Student: How does a minibinder hold a site that mixes greasy side chains with positive charges? The target is a bacterial AsnC family transcriptional regulator.

Target sequence: MNNIDTQILRVLNEPKFRARTIGGIAKELGITRRIIVHRLQRSKALNQQVKIYPFRSKTGDVMIISRERFDKTATIKERFVDAFATKRAEIK

Starting binder: DDEKDANVKDALKKMEKLLKGEKDEIAKKFLREFMEGLKKASGDEEFVNFMMNYLKKMKAAGLDTPFARFVSAFLKGHPDFLTEDHKKFLQ

A model of the two together, with the target as the first chain:
Amino acid sequence: MNNIDTQILRVLNEPKFRARTIGGIAKELGITRRIIVHRLQRSKALNQQVKIYPFRSKTGDVMIISRERFDKTATIKERFVDAFATKRAEIK
Amino acid sequence: DDEKDANVKDALKKMEKLLKGEKDEIAKKFLREFMEGLKKASGDEEFVNFMMNYLKKMKAAGLDTPFARFVSAFLKGHPDFLTEDHKKFLQ
Repeated sequence: MNNIDTQILRVLNEPKFRARTIGGIAKELGITRRIIVHRLQRSKALNQQVKIYPFRSKTGDVMIISRERFDKTATIKERFVDAFATKRAEIK
Repeated sequence: DDEKDANVKDALKKMEKLLKGEKDEIAKKFLREFMEGLKKASGDEEFVNFMMNYLKKMKAAGLDTPFARFVSAFLKGHPDFLTEDHKKFLQ
């Protein structure tokens, strides 16, 4: 994983938020949304550490969560929906 | 709020296809009840209990479907959410 990937994962593991929109990650890191989308599309190592959160933000935006946090804290409903509906959302 | 949950909508759509292909009217009824529980249940205990109730109804009716087997396997894979009575039933 490169330095940007590591910073994305750090932001996702902060306890303040359960999951983050791409815009929220970008704002905290002081970089563009485009850079984050590029890393999510290109980095196999990052994708082994993060996943699409089963629920959208209040405005309907895709949210990202660390796999570790999901495995430790997801509700049974989140886990059921994730396991049964294995549809990859397009990351934009 | 249902519009915000693309994965729940996808799950319900997938269940709707199962419903259309189900020939047993009692199994159809139980699957419809499951779909309503998926929409309404909000807590872990409530969600586990409605899934367990679905499996108990299917067993009592002598019905065995791929979806019932999926639900059973899913619950077995999450023992930290189960009571000992749940685990005993699922054995």

Tutor: It has to cover nonpolar surface without stranding charged groups away from water. The target's helical I76, F80 and F84 lie among K77, R79 and neighbouring loops. All structures and binding outcomes here are computed, with no assay behind them. Each round modifies the current lead, initially the starting binder.

Student: Binder K4 grazes target F55, while F70, in helix 4, rests against target F80, A83 and F84. What happens to binding with K4→E + F70→Y?

Tutor: It is predicted to be roughly unchanged, so neither change is kept. E4 meets target F55 and K77, and Y70 hydrogen bonds to the backbone of A83 and F84. Those bonds may only repay the cost of taking a hydroxyl out of water.

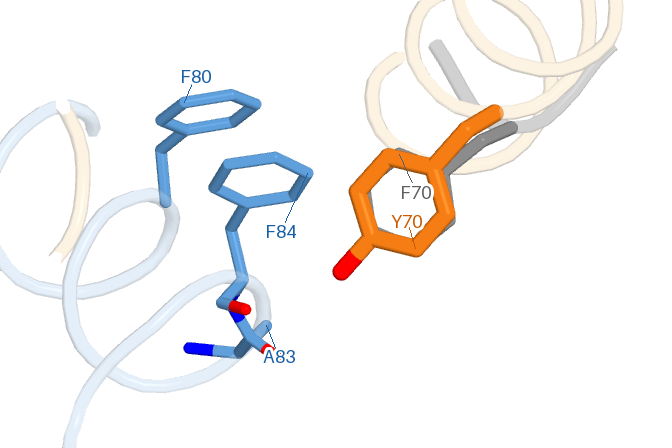
F70→Y near target F80, A83 and F84, with the old side chain gray, the new one orange and target residues blue. The close-ups each come from a single predicted structure, whose polar contacts are dashed; the description keeps to bonds found in a majority of the models.

Student: In helix 2, L38 touches target F80 and bonds to K77 through its own backbone. F74, in helix 4, covers target I76, R79, F80 and A83. How does L38→Q + F74→Y fare?

Tutor: Worse, by prediction. Both new side chains form hydrogen bonds, but the binder moves and loses nonpolar contacts with target I76 and F80. Polar groups may be a poor trade here.

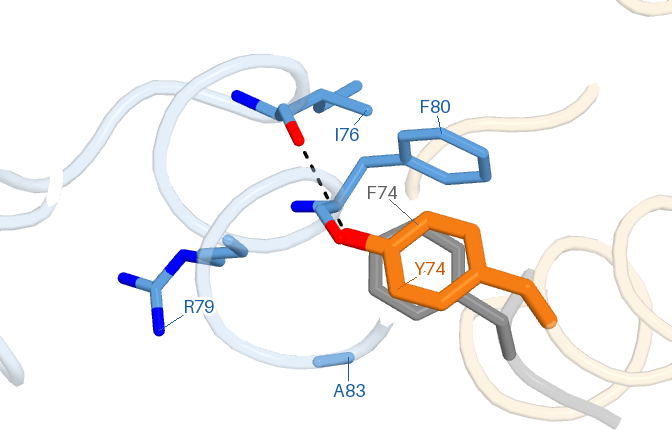
F74→Y with target I76, R79, F80 and A83.

Student: D10, in helix 1, only brushes target A85. What if the binder carries D10→E + F74→A, removing that ring?

Tutor: Predicted binding probably stays level, and the lead stands. E10 remains peripheral, and A74 hardly reaches target F80. The contacts don't explain why losing the ring costs so little.

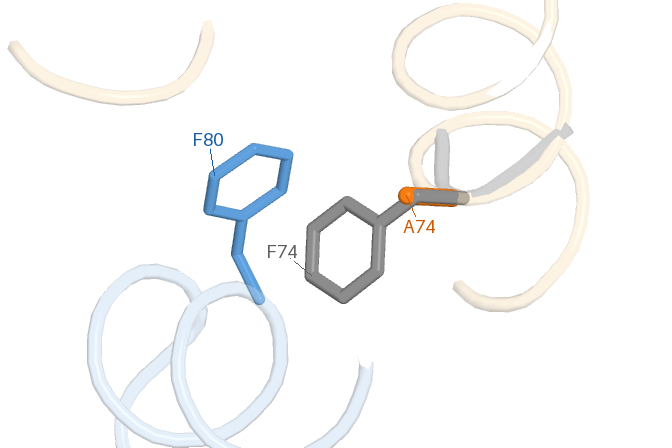
F74→A near target F80, with the old binder overlaid on the new pose.

Student: Loop residue A41 skims target K77. What happens with A41→L + F74→Y, at the ring beside target F80?

Tutor: Modelled binding gets weaker. L41's backbone bonds to target K77, and Y74 keeps the ring's contacts while bonding to the target backbone. Both tyrosine variants lose binder F81's contact with target R79, but so does the harmless alanine variant, leaving the cause unclear.

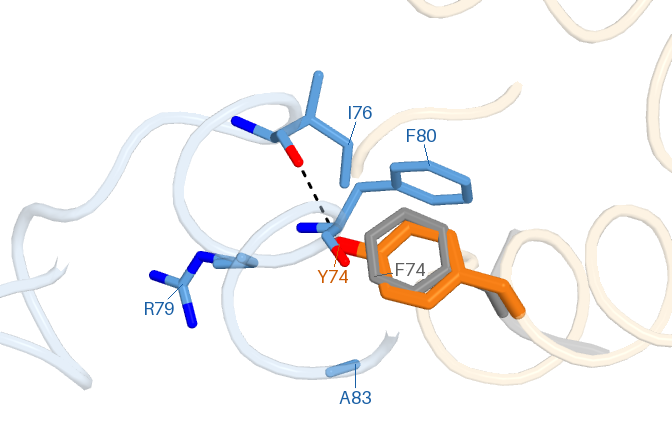
F74→Y beside target I76, R79, F80 and A83.

Student: E3, in the N-terminal loop, has no lasting partner, and M51, in helix 3, touches target F80. How does E3→V + M51→L compare?

Tutor: It is predicted to fare better and becomes the current lead. V3 settles against target R18 and Y53, L51 keeps the F80 contact, and binder D1 gains a salt bridge to target R20. Anchoring the loop plausibly helps, though leucine may contribute too.

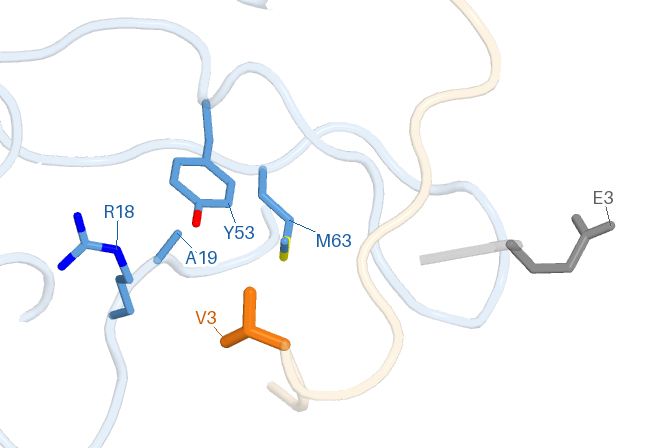
E3→V among target R18, A19, Y53 and M63, with the old binder overlaid on the new pose.

Student: Loop residue N7 pairs backbones with target R56, and F47, in helix 3, lies against target I76, K77 and F80. What follows from N7→E + F47→G?

Tutor: Computed binding probably deteriorates. The binder shifts, E7 loses the backbone pairing, and G47 scarcely reaches target I76. Glycine also tends to destabilize helices, so either change could be responsible.

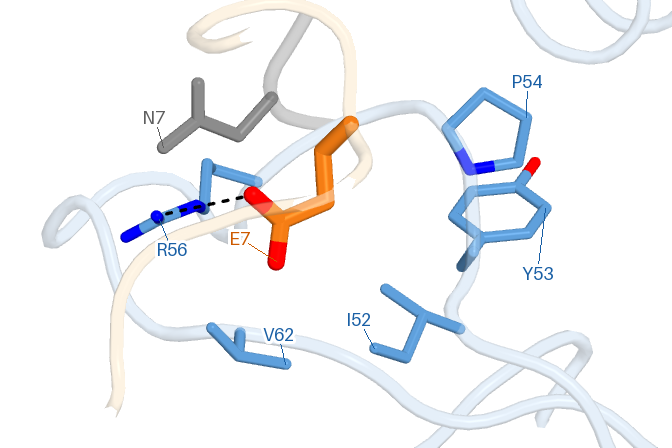
N7→E near target I52, Y53, P54, R56 and V62, with the old binder overlaid on the new pose.

Student: K14, in helix 1, touches target F84 and bonds to its backbone, while L51 meets target F80. What happens with K14→R + L51→Q?

Tutor: The prediction is weaker binding. R14 preserves lysine's contacts and adds target A85, but binder N7 loses its pairing with target R56. Q51 still meets F80, where a polar amide may suit less well than leucine.

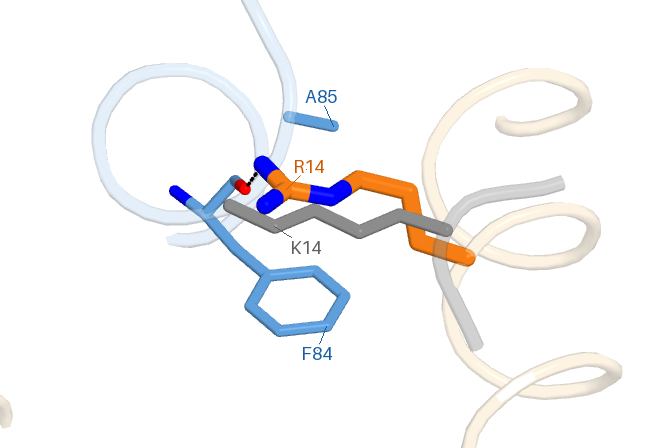
K14→R beside target F84 and A85.

Student: With N7 paired to target R56 and F74 spanning target I76 to A83, how does N7→S + F74→I fare?

Tutor: Worse, in the model. The binder repositions, S7 loses the pairing, and I74 holds only target F80. Both replacements for N7 accompany a dislodged loop, hinting that asparagine supports its shape.

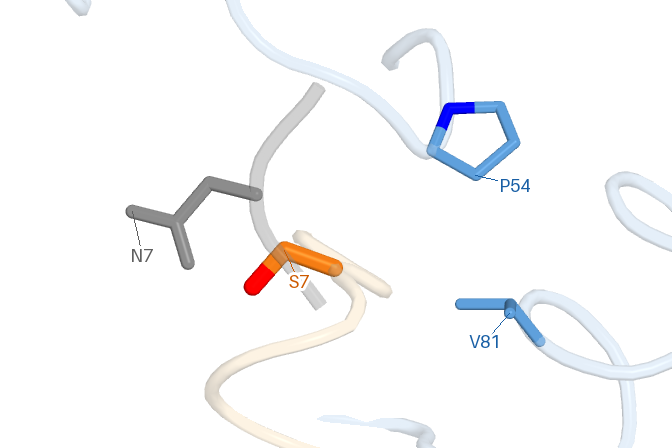
N7→S near target P54 and V81, with the old binder overlaid on the new pose.

Student: K39, in helix 2, grazes target K77. D44, in helix 3, touches target T75 and I76 and bonds to the I76 backbone. What about K39→E + D44→F?

Tutor: Predicted binding deteriorates sharply. E39 stays marginal, while F44 touches target I76 without the hydrogen bond, and the binder slips. Aspartate may fix the register by capping the start of the target helix, which a phenyl ring cannot do.

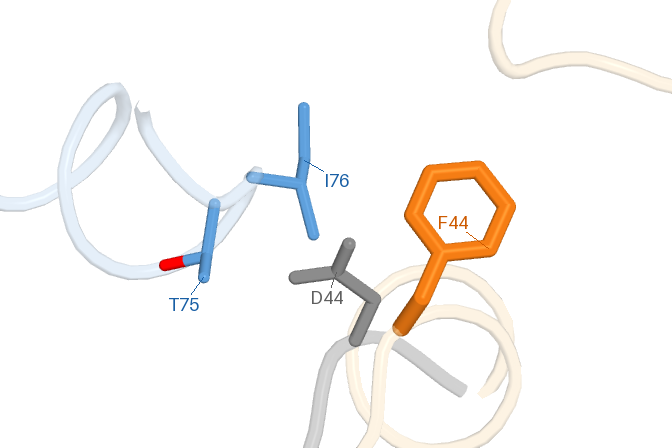
D44→F beside target T75 and I76.

Student: In the binder's loops, V8 touches target F55 and F81 touches target I76. What happens with V8→P + F81→Y?

Tutor: Binding is predicted to improve, making this the current lead. P8 contacts both target F55 and V81, Y81 stays on I76, and binder K9 reaches target R56. Proline restricts the backbone and may hold the loop in a useful shape.

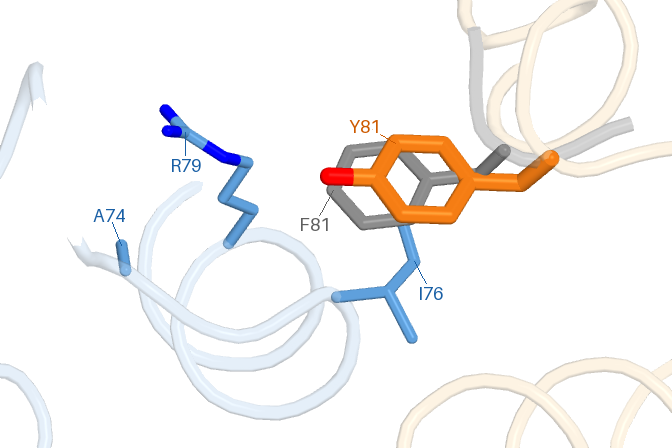
F81→Y near target A74, I76 and R79.

Student: D44 bonds to the target I76 backbone, and F67, in helix 4, touches target F80 and F84. How does D44→E + F67→Q fare?

Tutor: Far worse, by prediction. E44 retains aspartate's contacts, but Q67 disengages, the binder moves, and its V3 leaves target R18 and Y53. Lost aromatic packing seems the likelier cause, although the longer acid could matter.

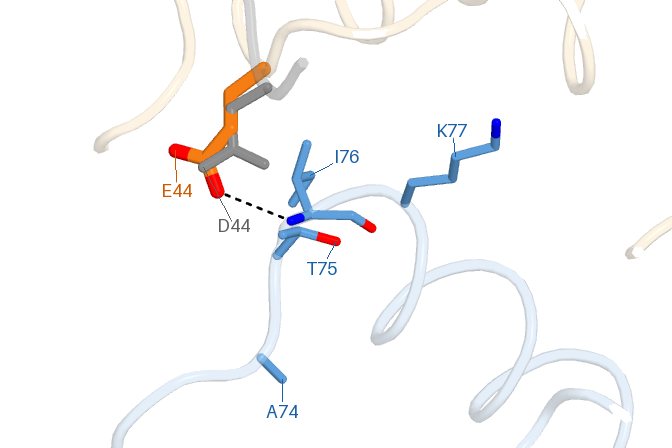
D44→E among target A74, T75, I76 and K77.

Student: M15, in helix 1, touches target F84, and F74 still spans I76 to A83. What if the binder carries M15→V + F74→V?

Tutor: Modelled binding probably deteriorates. V15 keeps target F84, while V74 retains only F80. Since alanine at 74 is tolerated, size alone is a weak explanation; valine's poor fit to helices may count at either position.

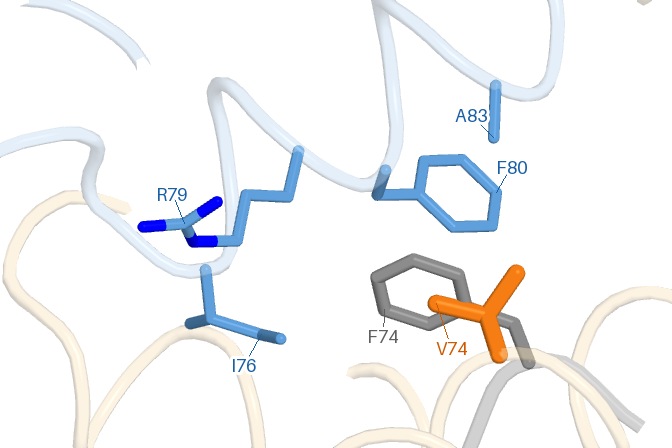
F74→V with target I76, R79, F80 and A83.

Student: K14 bonds to the target F84 backbone, and F47 covers target I76, K77 and F80. What happens with K14→W + F47→D?

Tutor: Little is predicted to change, so the lead stays. W14 loses the hydrogen bond but touches target F84 and R88. D47 gives up F80 and forms a salt bridge with target K77. The new interactions may offset the losses, an option glycine's missing side chain cannot offer.

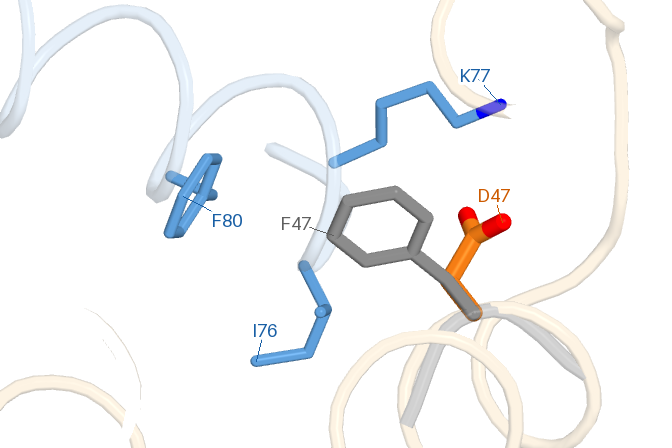
F47→D with target I76, K77 and F80.

Student: F70 and F74 both touch target F80 and A83, and F70 also meets F84. How does F70→E + F74→M compare?

Tutor: It is predicted to fare much worse. E70 touches only target F84, M74 keeps I76 and F80, and both leave A83. Placing a charge against this greasy patch is probably costly, especially with the neighbouring ring gone.

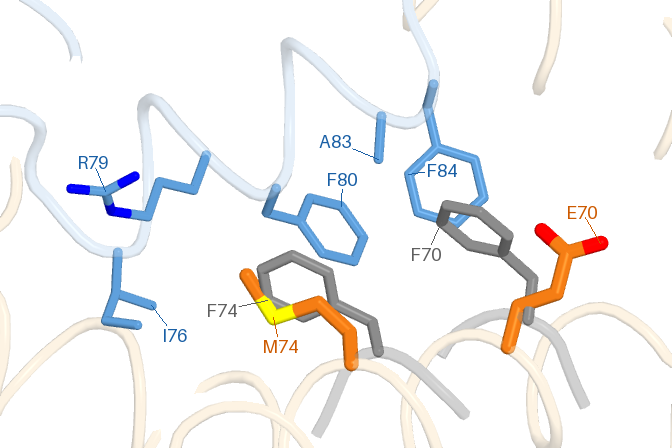
F70→E + F74→M against target I76, R79, F80, A83 and F84.

Student: F30, in helix 2, has no persistent target contact, and Y81 touches target I76. What follows from F30→H + Y81→F?

Tutor: Computed binding probably stays level, and the lead is retained. H30 remains off the interface, and F81 keeps target I76. The hydroxyl looks dispensable, which tentatively points to P8 for the earlier gain.

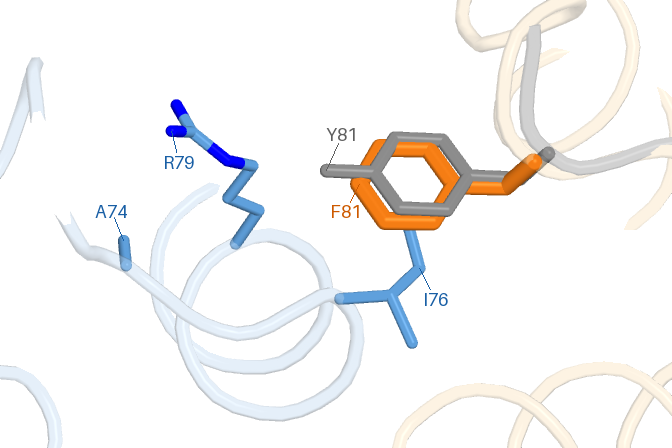
Y81→F near target A74, I76 and R79.

Student: V3 sits against target R18 and Y53, and F74 against I76, R79, F80 and A83. What happens with V3→L + F74→L?

Tutor: Predicted binding gets weaker. L3 finds no stable partner, and L74 keeps only target I76 and F80. The loop's anchor may need valine's compact shape, though the two effects can't be separated.

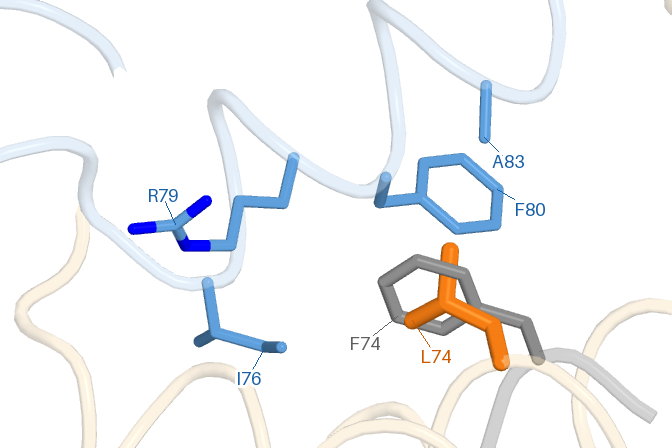
F74→L with target I76, R79, F80 and A83.

Student: V3 holds target R18 and Y53, while P8 holds target F55 and V81. How does V3→I + P8→L fare?

Tutor: Much worse, in the model. I3 reaches target Y53, F55, R56 and M63, but L8 detaches, the binder shifts, and its N7 loses the backbone pairing. Isoleucine's extra contacts apparently cannot make up for a rearranged loop.

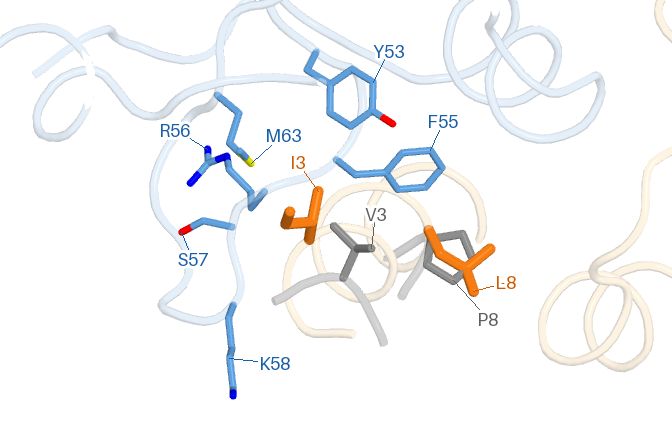
V3→I + P8→L near target Y53, F55, R56, S57, K58 and M63, with the old binder overlaid on the new pose.

Student: With P8 against target F55 and V81, and Y81 against target I76, what if the binder carries P8→F + Y81→L?

Tutor: Binding is expected to deteriorate greatly. F8 touches target F55 and K77, and L81 keeps I76, but the pairing with target R56 disappears again. That suggests bulky residues at 8 disturb the loop, though losing the ring at 81 may contribute.

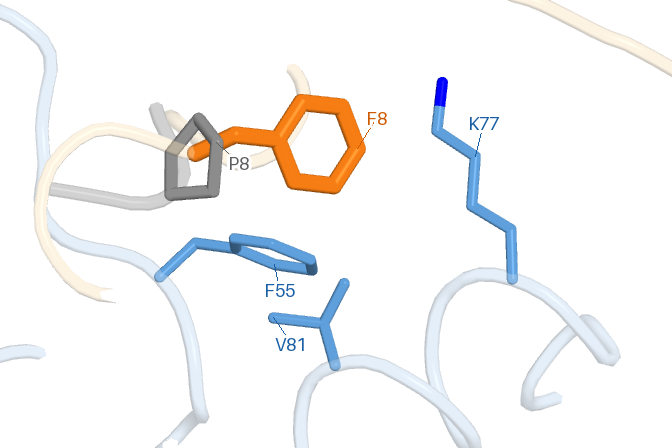
P8→F near target F55, K77 and V81.

Student: L38's backbone bonds to target K77, and Y81 rests on target I76. What happens with L38→R + Y81→E?

Tutor: Predicted binding gets far weaker. R38 loses contact, E81 still touches target I76, and the binder is displaced. Arginine may be repelled by target K77, while glutamate is a poor cover for isoleucine.

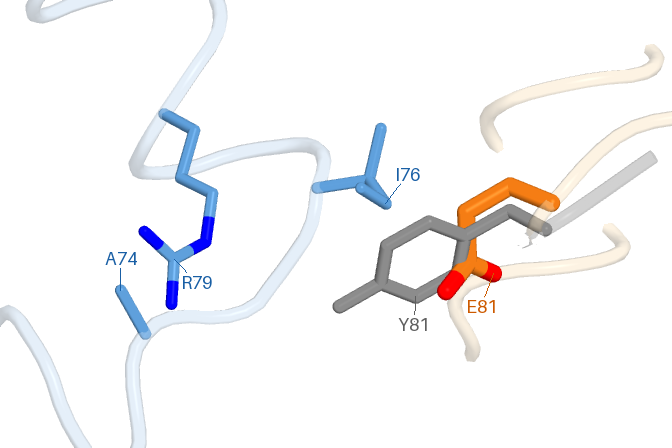
Y81→E near target A74, I76 and R79.

Student: Which design comes out best overall?

Tutor: The one carrying E3→V + V8→P + M51→L + F81→Y. It is predicted to bind far better than the start, with a confidently modelled interface.

Final binder: DDVKDANPKDALKKMEKLLKGEKDEIAKKFLREFMEGLKKASGDEEFVNFLMNYLKKMKAAGLDTPFARFVSAFLKGHPDYLTEDHKKFLQ

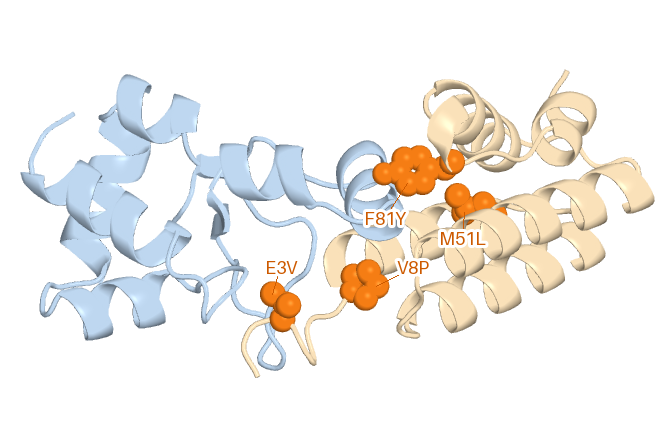
The final complex, with the target pale blue, the binder pale orange and side chains that differ from the start as orange spheres.

Student: So what does this target want from a binder?

Tutor: The predictions favor nonpolar cover for target I76, F80 and F84, with aromatic rings at binder 67, 70 and 81 and leucine at 51. Phenylalanine serves at 47 and 74, although variants with aspartate at 47 or alanine at 74 hold level. At the rim, they favor D44 bonding to the target I76 backbone and L38's backbone bonding to target K77.

They also favor a compact N-terminal loop, with V3 against target R18 and Y53, N7 paired with R56, and P8 against F55 and V81. Because changes come in pairs, individual credit remains uncertain, but the predictions argue against bulk at 8, a ring at 44, a polar residue at 67, and charges at 38, 70 or 81.